Engineer: The target is a bacterial UPF0033 domain-containing protein, and the binder is a nanobody.

Target sequence: MKESDTLPLLLDITRETCPMTFVRTRLALDGMPDGGLLRVTLHGEEPLKNVTRSAKSLGHTILAIEEESDGNHILTIRKKEEG

Starting nanobody: QVQLQESGGGLVQPGGSLRLSCAASGFTDDDYSLSWVRQAPGEGREWVSSILWSTGRPFYAKSVKGRFTIARDNVKNTLYLLMDSLKSDDTAVYYCAKQDLPPGKREVSWGQGTQVTVSS

Co-folded model of the target and the binder:
């Protein structure tokens, strides 16, 4: 198991609105090593739908969606493997 | 020089509680996460919880959510893990780790670990 798989990269976009929510998520994913984990906290159903759709369309895997008590969501994404 | 020193481990009965501490020094910016990662004997490392240092936003692995609480003390520059409802499966060495956030380096710094043993 790679050390990067042990520690997810964290992103807090709860203060962002679309399109910046998926722009920032994509930039994080693009800069990650293959197979790495990203955990994103975001606010609202629209950012959740948009970020989820964007990640899937780029070939990444949605591993989990968790609900928080304050209306936030935590999205766990595994960066696709190209090799 | 990054220095991470864990403490607070010990032997506890199932259902018990412990508080782990990680004293952090040797860095000055806020663009990092601090994390707890555990390793049981003969197993790989398992991520437990992380906190974004600048905002205090916590993240938890599914296996510990609702039982563990990660917290920070900006004044003491100390990370905590409050563990409640401990189970035998929680037995492990618990490591503190620092990871730089983008655009910085993706270097990870590790502490030496503190042993938590949950046994009846």
């Amino acid at each position: 198991m790679k050390e990067s798989d042990t520690l997810p990269l964290l992103l807090d976009i709860t203060r962002e609105t679309c399109p910046m929510t998926f722009v920032r998520t994509r930039l994080a994913l693009d800069g990650m090593p293959d197979g790495g984990l990203l955990r994103v906290t975001l606010h609202g159903e629209e950012p959740l739908k948009n970020v989820t759709r964007s990640a899937k369309s780029l070939g990444h895997t949605i591993l989990a969606i968790e609900e928080e008590s304050d209306g936030n969501h935590i999205l766990t994404i595994r960066k696709k493997e190209e090799g | 020089q990054v220095q991470l020193q864990e403490s607070g481990g010990g032997l506890v009965q199932p259902g018990g509680s412990l508080r782990l501490s990680c004293a952090a020094s040797g860095f000055t910016d806020d663009d990092y996460s601090l994390s707890w990662v555990r390793q049981a004997p003969g197993e790989g490392r398992e991520w437990v919880s992380s906190i974004l240092w600048s905002t205090g936003r916590p993240f938890y692995a599914k296996s510990v959510k609702g039982r563990f609480t990660i917290a920070r003390d900006n004044v003491k520059n100390t990370l905590y893990l409050l563990m409640d409802s401990l189970k035998s499966d929680d037995t492990a060495v618990y490591y503190c780790a620092k990871q730089d956030l983008p655009p910085g380096k993706r270097e990870v710094s590790w502490g030496q670990g503190t042993q938590v043993t949950v046994s009846s």

Where do they meet?

Analyst: The site includes the target's L7 and P8 in a loop, strand residues L9, L10, D12, R39, T41 and I74, and a helix carrying A28 and G31. Numbering is sequential along each chain, with no antibody scheme. Every structure and binding verdict here comes from computation, not measurement.

Engineer: Each step mutates the incumbent, the best design so far. What does P102D/R106Y do?

Analyst: Expected binding is about unchanged, so the start stays. In CDR3, Y106 lies against the target's L9 and G31 to P33, trading a backbone hydrogen bond with G31 for one with A28. D102 loses proline's contact with target L9, and the binder's Q99 loses its hydrogen bond to the P8 backbone.

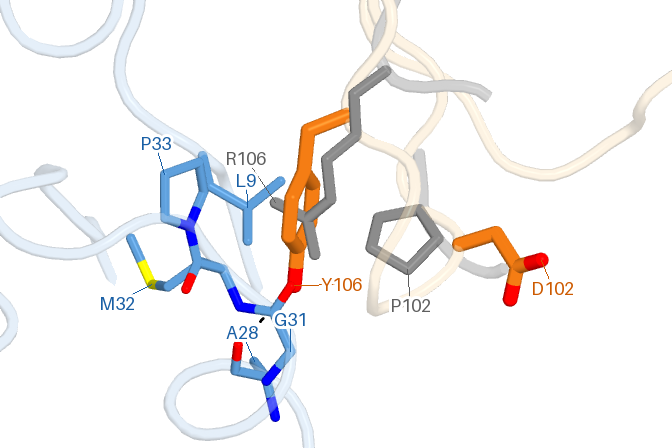
P102D/R106Y near target L9, A28 and G31 to P33, with old side chains gray, new ones orange and target residues blue. These views use one predicted model apiece and draw its polar contacts as dashes; the discussion ignores those that don't recur across predictions.

Engineer: And F59H, in CDR2?

Analyst: It is expected to help greatly and becomes the incumbent. Histidine keeps phenylalanine's contacts with target L10, R39 and I74, gives up T41, and adds a hydrogen bond to R39. A compact polar ring probably suits this partly greasy, partly charged patch.

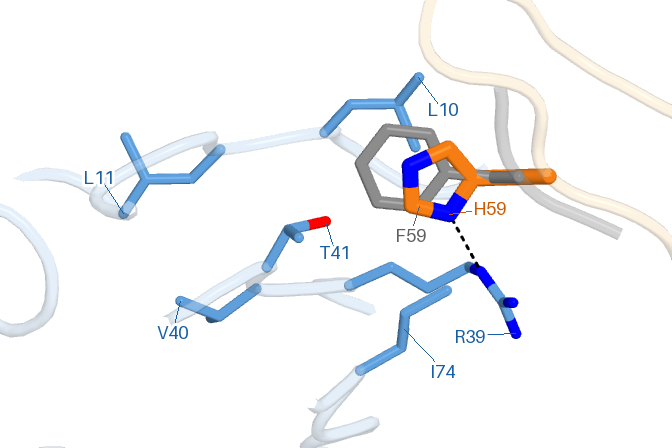
F59H beside target L10, R39, T41 and I74.

Engineer: What about H59Y?

Analyst: That is expected to be a much weaker binder. Tyrosine still meets target L10 and I74, but hydrogen-bonds to T41 and leaves R39, which suggests the choice of partner matters.

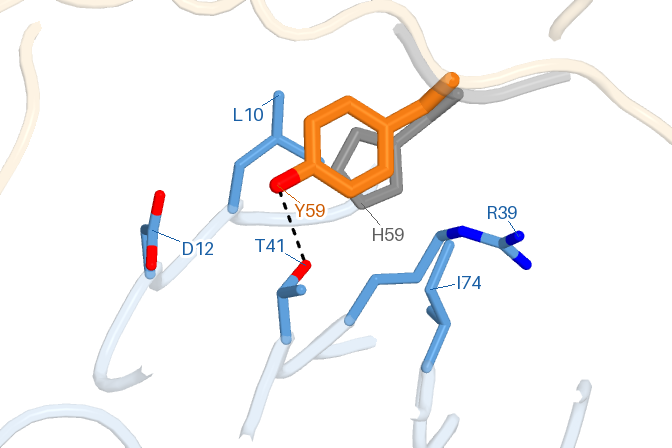
H59Y with target L10, R39, T41 and I74.

Engineer: How does I51T/H59F/V108Y fare?

Analyst: It is expected to hurt badly. T51 only grazes target L10 and Y108 rests on L7, like their predecessors. Phenylalanine cannot make histidine's hydrogen bond to target R39, and the binder's Q99 leaves L7 and P8. Either loss could contribute.

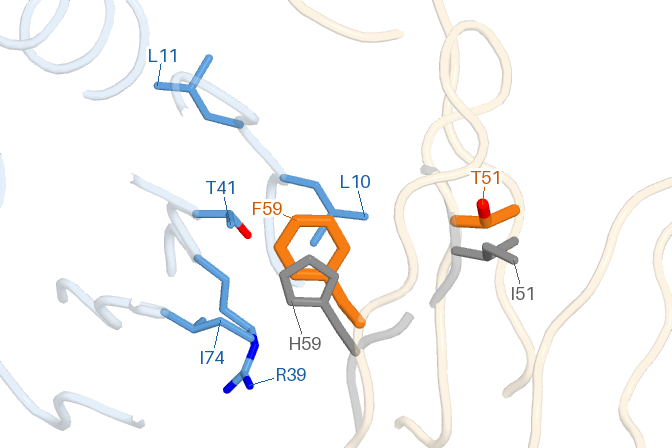
H59F and I51T near target L10, R39, T41 and I74.

Engineer: And L52W/H59Q/P102W?

Analyst: Much weaker binding is expected. Q59 hydrogen-bonds to target R39 and T41, and W52 in CDR2 adds L11 to its L10 and D12 contacts. However, W102 loses target L9, and the framework's K65 loses its salt bridge to E66. No single mutation can be blamed.

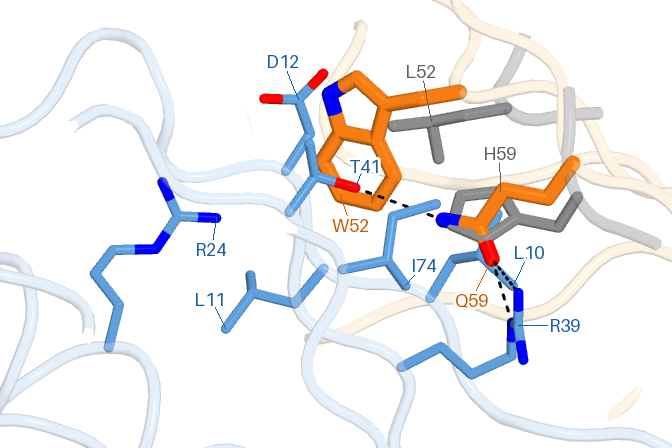
H59Q and L52W near target L10, L11, D12, R39 and T41.

Engineer: What comes of S35Q/I51W/T55K?

Analyst: This set is expected to hurt considerably. Q35 in CDR1 reaches further onto target L7, W51 stays marginal, and the binder's Q99 loses its bond to P8. K55 touches target D12 but also approaches R15, where like charges may repel.

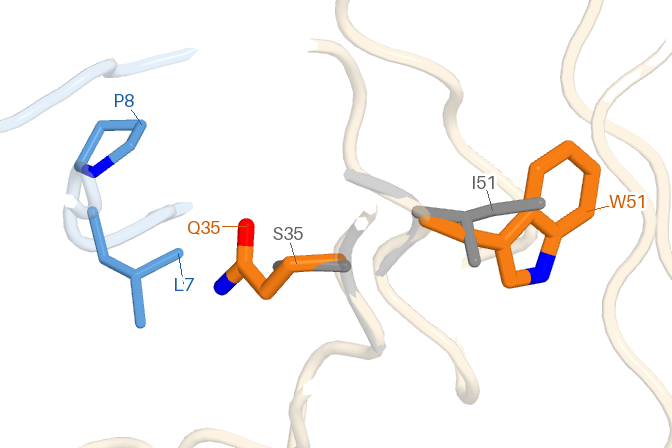
S35Q and I51W with target L7 and P8.

Engineer: What about S50Y/Q99W?

Analyst: It is expected to be a far weaker binder. Before, S50 in CDR2 skims target L10, while Q99 in CDR3 holds L7 and the P8 backbone. The mutant cannot be placed reliably on the target, so crowding by the large rings is only a guess.

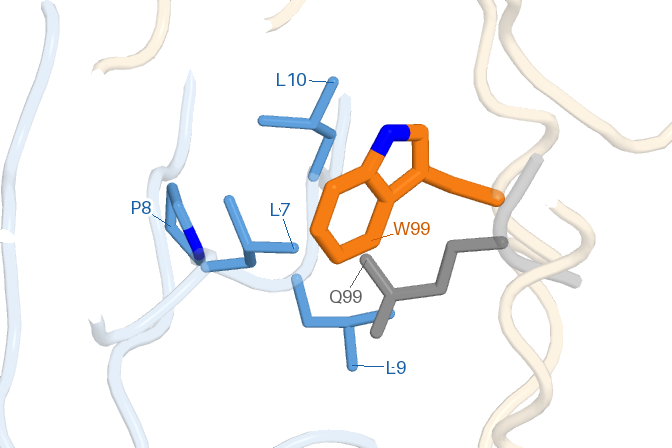
Q99W beside target L7 to L10.

Engineer: And S50N alone?

Analyst: It is expected to hurt severely. Asparagine sits against target L10 more fully than serine and adds a hydrogen bond to the P8 backbone. Those contacts do not explain the drop.

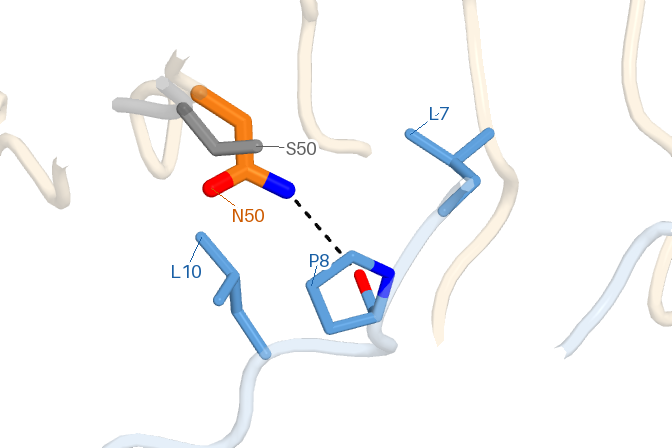
S50N near target L7, P8 and L10.

Engineer: How about H59F/Q99R/P102D?

Analyst: Weaker binding is expected. F59 gives up the hydrogen bond to target R39, and R99 shifts its backbone bond from P8 to L7. D102 leaves target L9, although the binder's R99 and P103 now cover it, perhaps compensating in part.

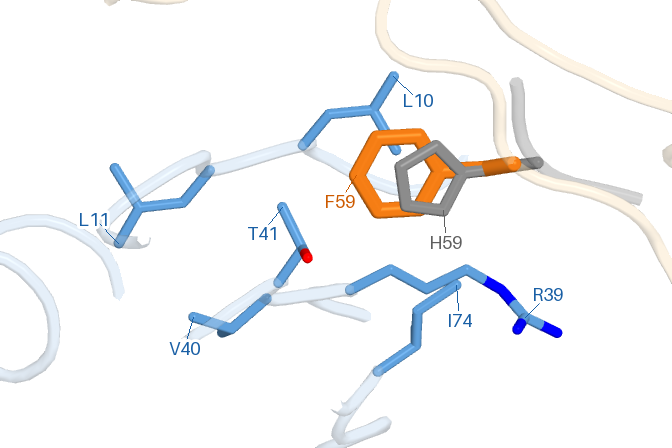
H59F among target L10, R39, T41 and I74.

Engineer: What does S35W/L52N do?

Analyst: The pair is expected to hurt greatly, and no dependable arrangement of the complex emerges. It puts bulk where serine just brushes target L7, and swaps the leucine lying on L10 and D12 for a polar residue. Either could be responsible.

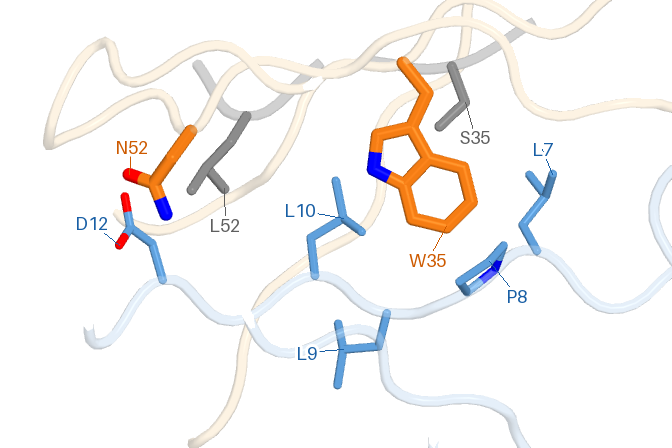
S35W/L52N near target L7, L10 and D12.

Engineer: And H59F/R106E?

Analyst: This is expected to be a much weaker binder. F59 lacks the hydrogen bond to target R39, and the charge reversal at binder position 106 drops the one to G31's backbone. The binder's Q99 also loses its P8 bond and P102 leaves L9, suggesting a loosened CDR3.

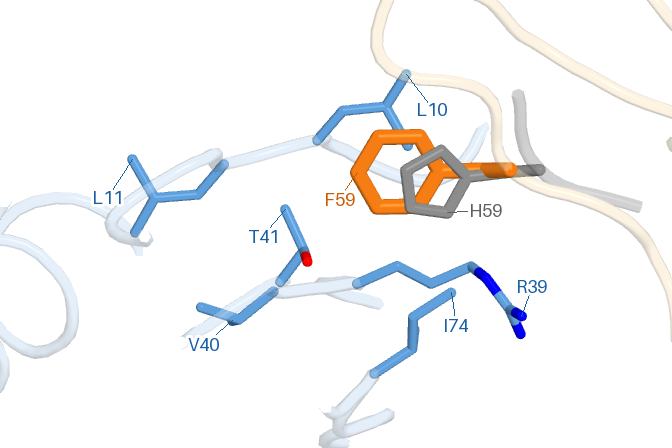
H59F facing target L10, R39, T41 and I74.

Engineer: What about A97W, at the base of CDR3?

Analyst: It is expected to hurt a lot. Tryptophan presses on target L7, which alanine hardly reaches, but the binder's V108 loses L7 and Q99 loses its bond to P8. The ring seems to displace its neighbours.

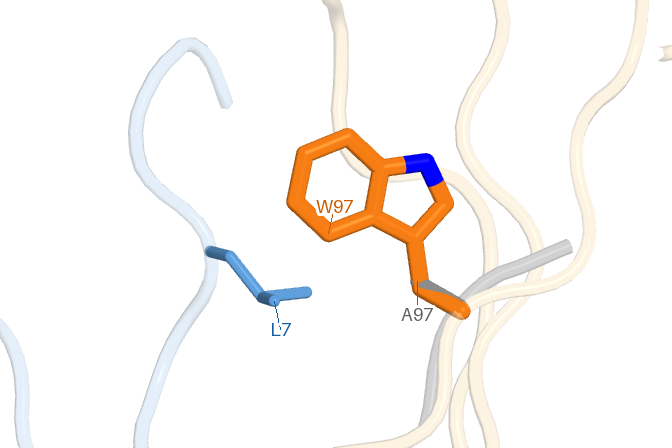
A97W beside target L7.

Engineer: How does H59Q/L101D/R106Q compare?

Analyst: No real change is expected, and the incumbent stays. Q59 keeps the hydrogen bond to target R39 and adds T41, so glutamine may be a workable substitute. D101 loses faint contacts with target L9 and L10, and Q106 loses the G31 bond, while the binder's P102 gains L11 and A28.

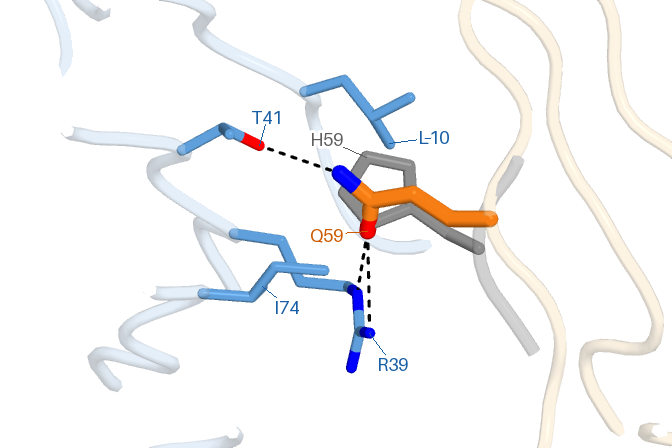
H59Q with target L10, R39, T41 and I74.

Engineer: And P58L/G104R?

Analyst: The pair is expected to help, and joins F59H in the incumbent. L58 only skims target I74, and R104 makes no lasting contact. The benefit may be indirect: in CDR2, T55 gains a hydrogen bond to target D12 and R57 one to T14. Removing proline could let that loop settle, but neither mutation is isolated.

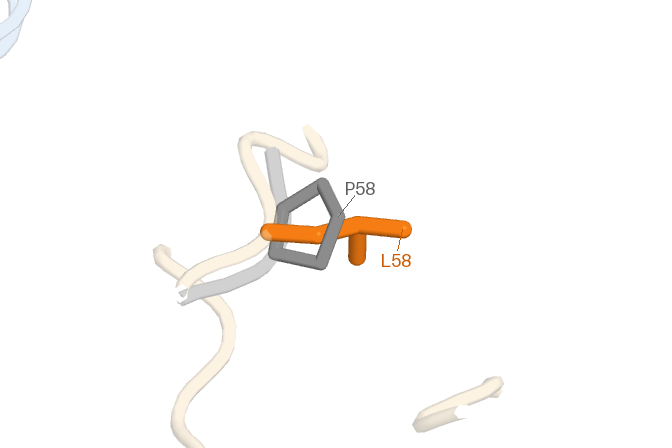
P58L, with no target residue close enough to draw.

Engineer: What happens with T55H/H59L/R106F?

Analyst: Far weaker binding is expected, with no trustworthy placement on the target. The replaced residues hydrogen-bond to target D12, R39 and, in this incumbent, the L7 backbone, respectively. Losing those bonds is a plausible cause.

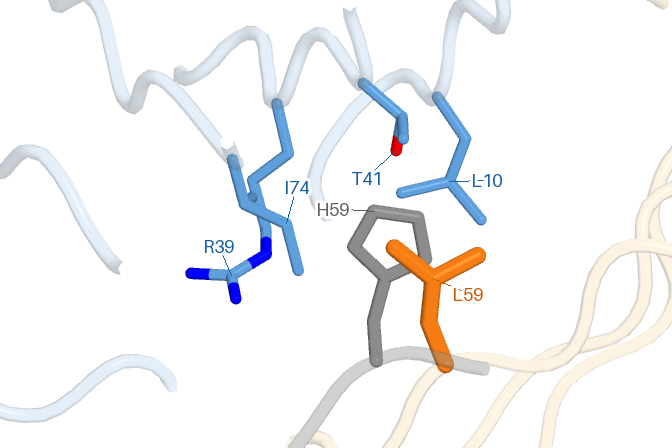
H59L near target L10, R39, T41 and I74.

Engineer: What about D31N/L101S/P102D?

Analyst: It is expected to be a stronger binder and becomes the incumbent. N31 in CDR1 stays off the target, S101 just brushes L9, and D102 leaves L9, while the binder's P103 gains target A28. CDR3 may be reseating, though P102D also appears in earlier sets that bring no gain.

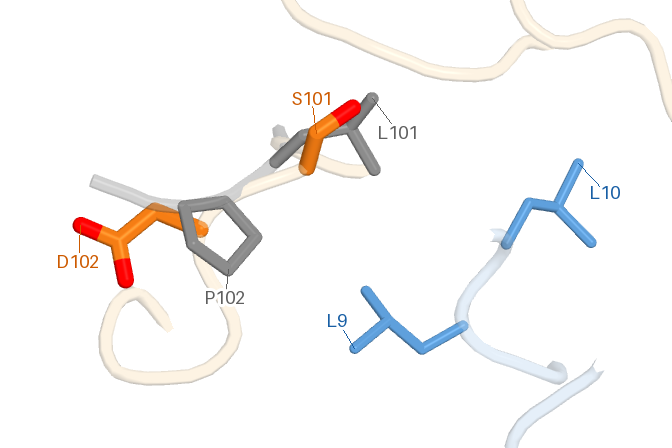
L101S and P102D near target L9 and L10.

Engineer: And I51T/L52F?

Analyst: Together they are expected to hurt greatly. T51 stays peripheral, but F52 loses target D12 and most of leucine's contact with L10, and the binder's R57 loses its T14 bond. The flat ring may fit less well than branched leucine.

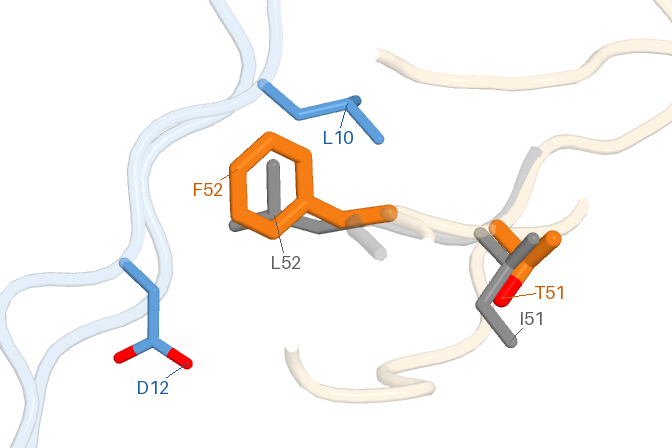
I51T/L52F beside target L10 and D12.

Engineer: How does R57V/V108W do?

Analyst: Expected binding is about level, so the incumbent stays. V57 touches target D12 and T41 without arginine's salt bridge to D12 or bond to T14. W108 rests on target E3 instead of L7. Those old contacts appear replaceable, unless the mutations offset each other.

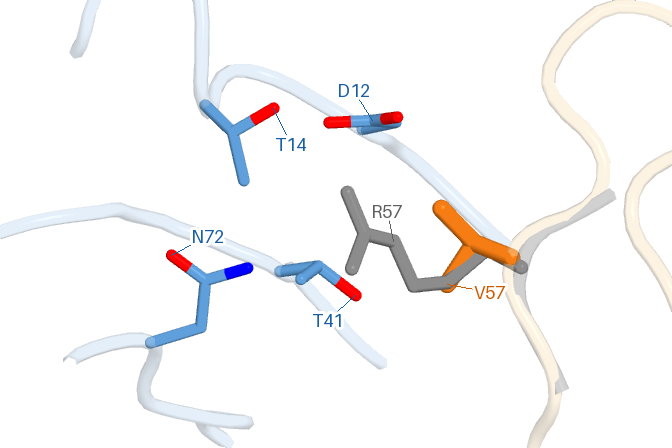
R57V near target D12, T14, T41 and N72.

Engineer: Which design is best overall?

Analyst: The one carrying D31N/P58L/F59H/L101S/P102D/G104R. It is expected to be a much stronger binder than the start, and its interface is modelled with confidence.

Final sequence: QVQLQESGGGLVQPGGSLRLSCAASGFTDDNYSLSWVRQAPGEGREWVSSILWSTGRLHYAKSVKGRFTIARDNVKNTLYLLMDSLKSDDTAVYYCAKQDSDPRKREVSWGQGTQVTVSS

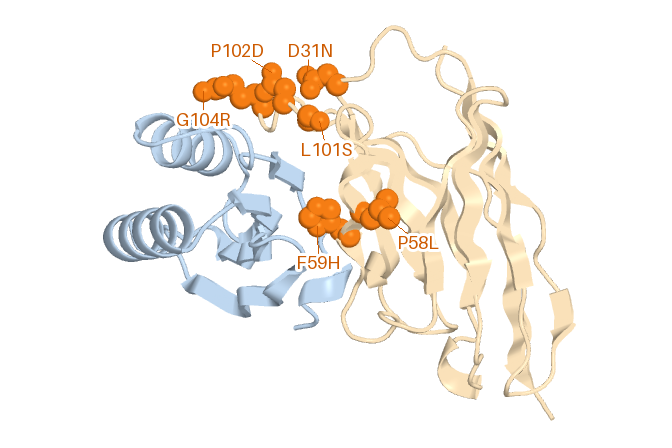
The final complex, with the target pale blue, the binder pale orange and side chains that differ from the start as orange spheres.

Engineer: What does this target want from a binder?

Analyst: The predictions most clearly favor a polar side chain at binder position 59 that covers target L10 and I74 while hydrogen-bonding to R39: histidine, or possibly glutamine. Nearby, they favor leucine at 52 against target L10 and D12, with T55 bonding to D12. In the framework, W47 lies on target P8 and R39 and K65 pairs with E66 and E68, though neither is varied. In CDR3, Q99 holds target L7 and the P8 backbone, and P103 covers L9 and A28, while positions 106 and 108 seem more tolerant.

The predictions disfavor phenylalanine or tyrosine at binder position 59 and larger replacements for S50 or A97. Enlarging S35 or replacing L52 also looks unfavorable, though only combined mutations show it. Added contacts alone do not mean stronger predicted binding.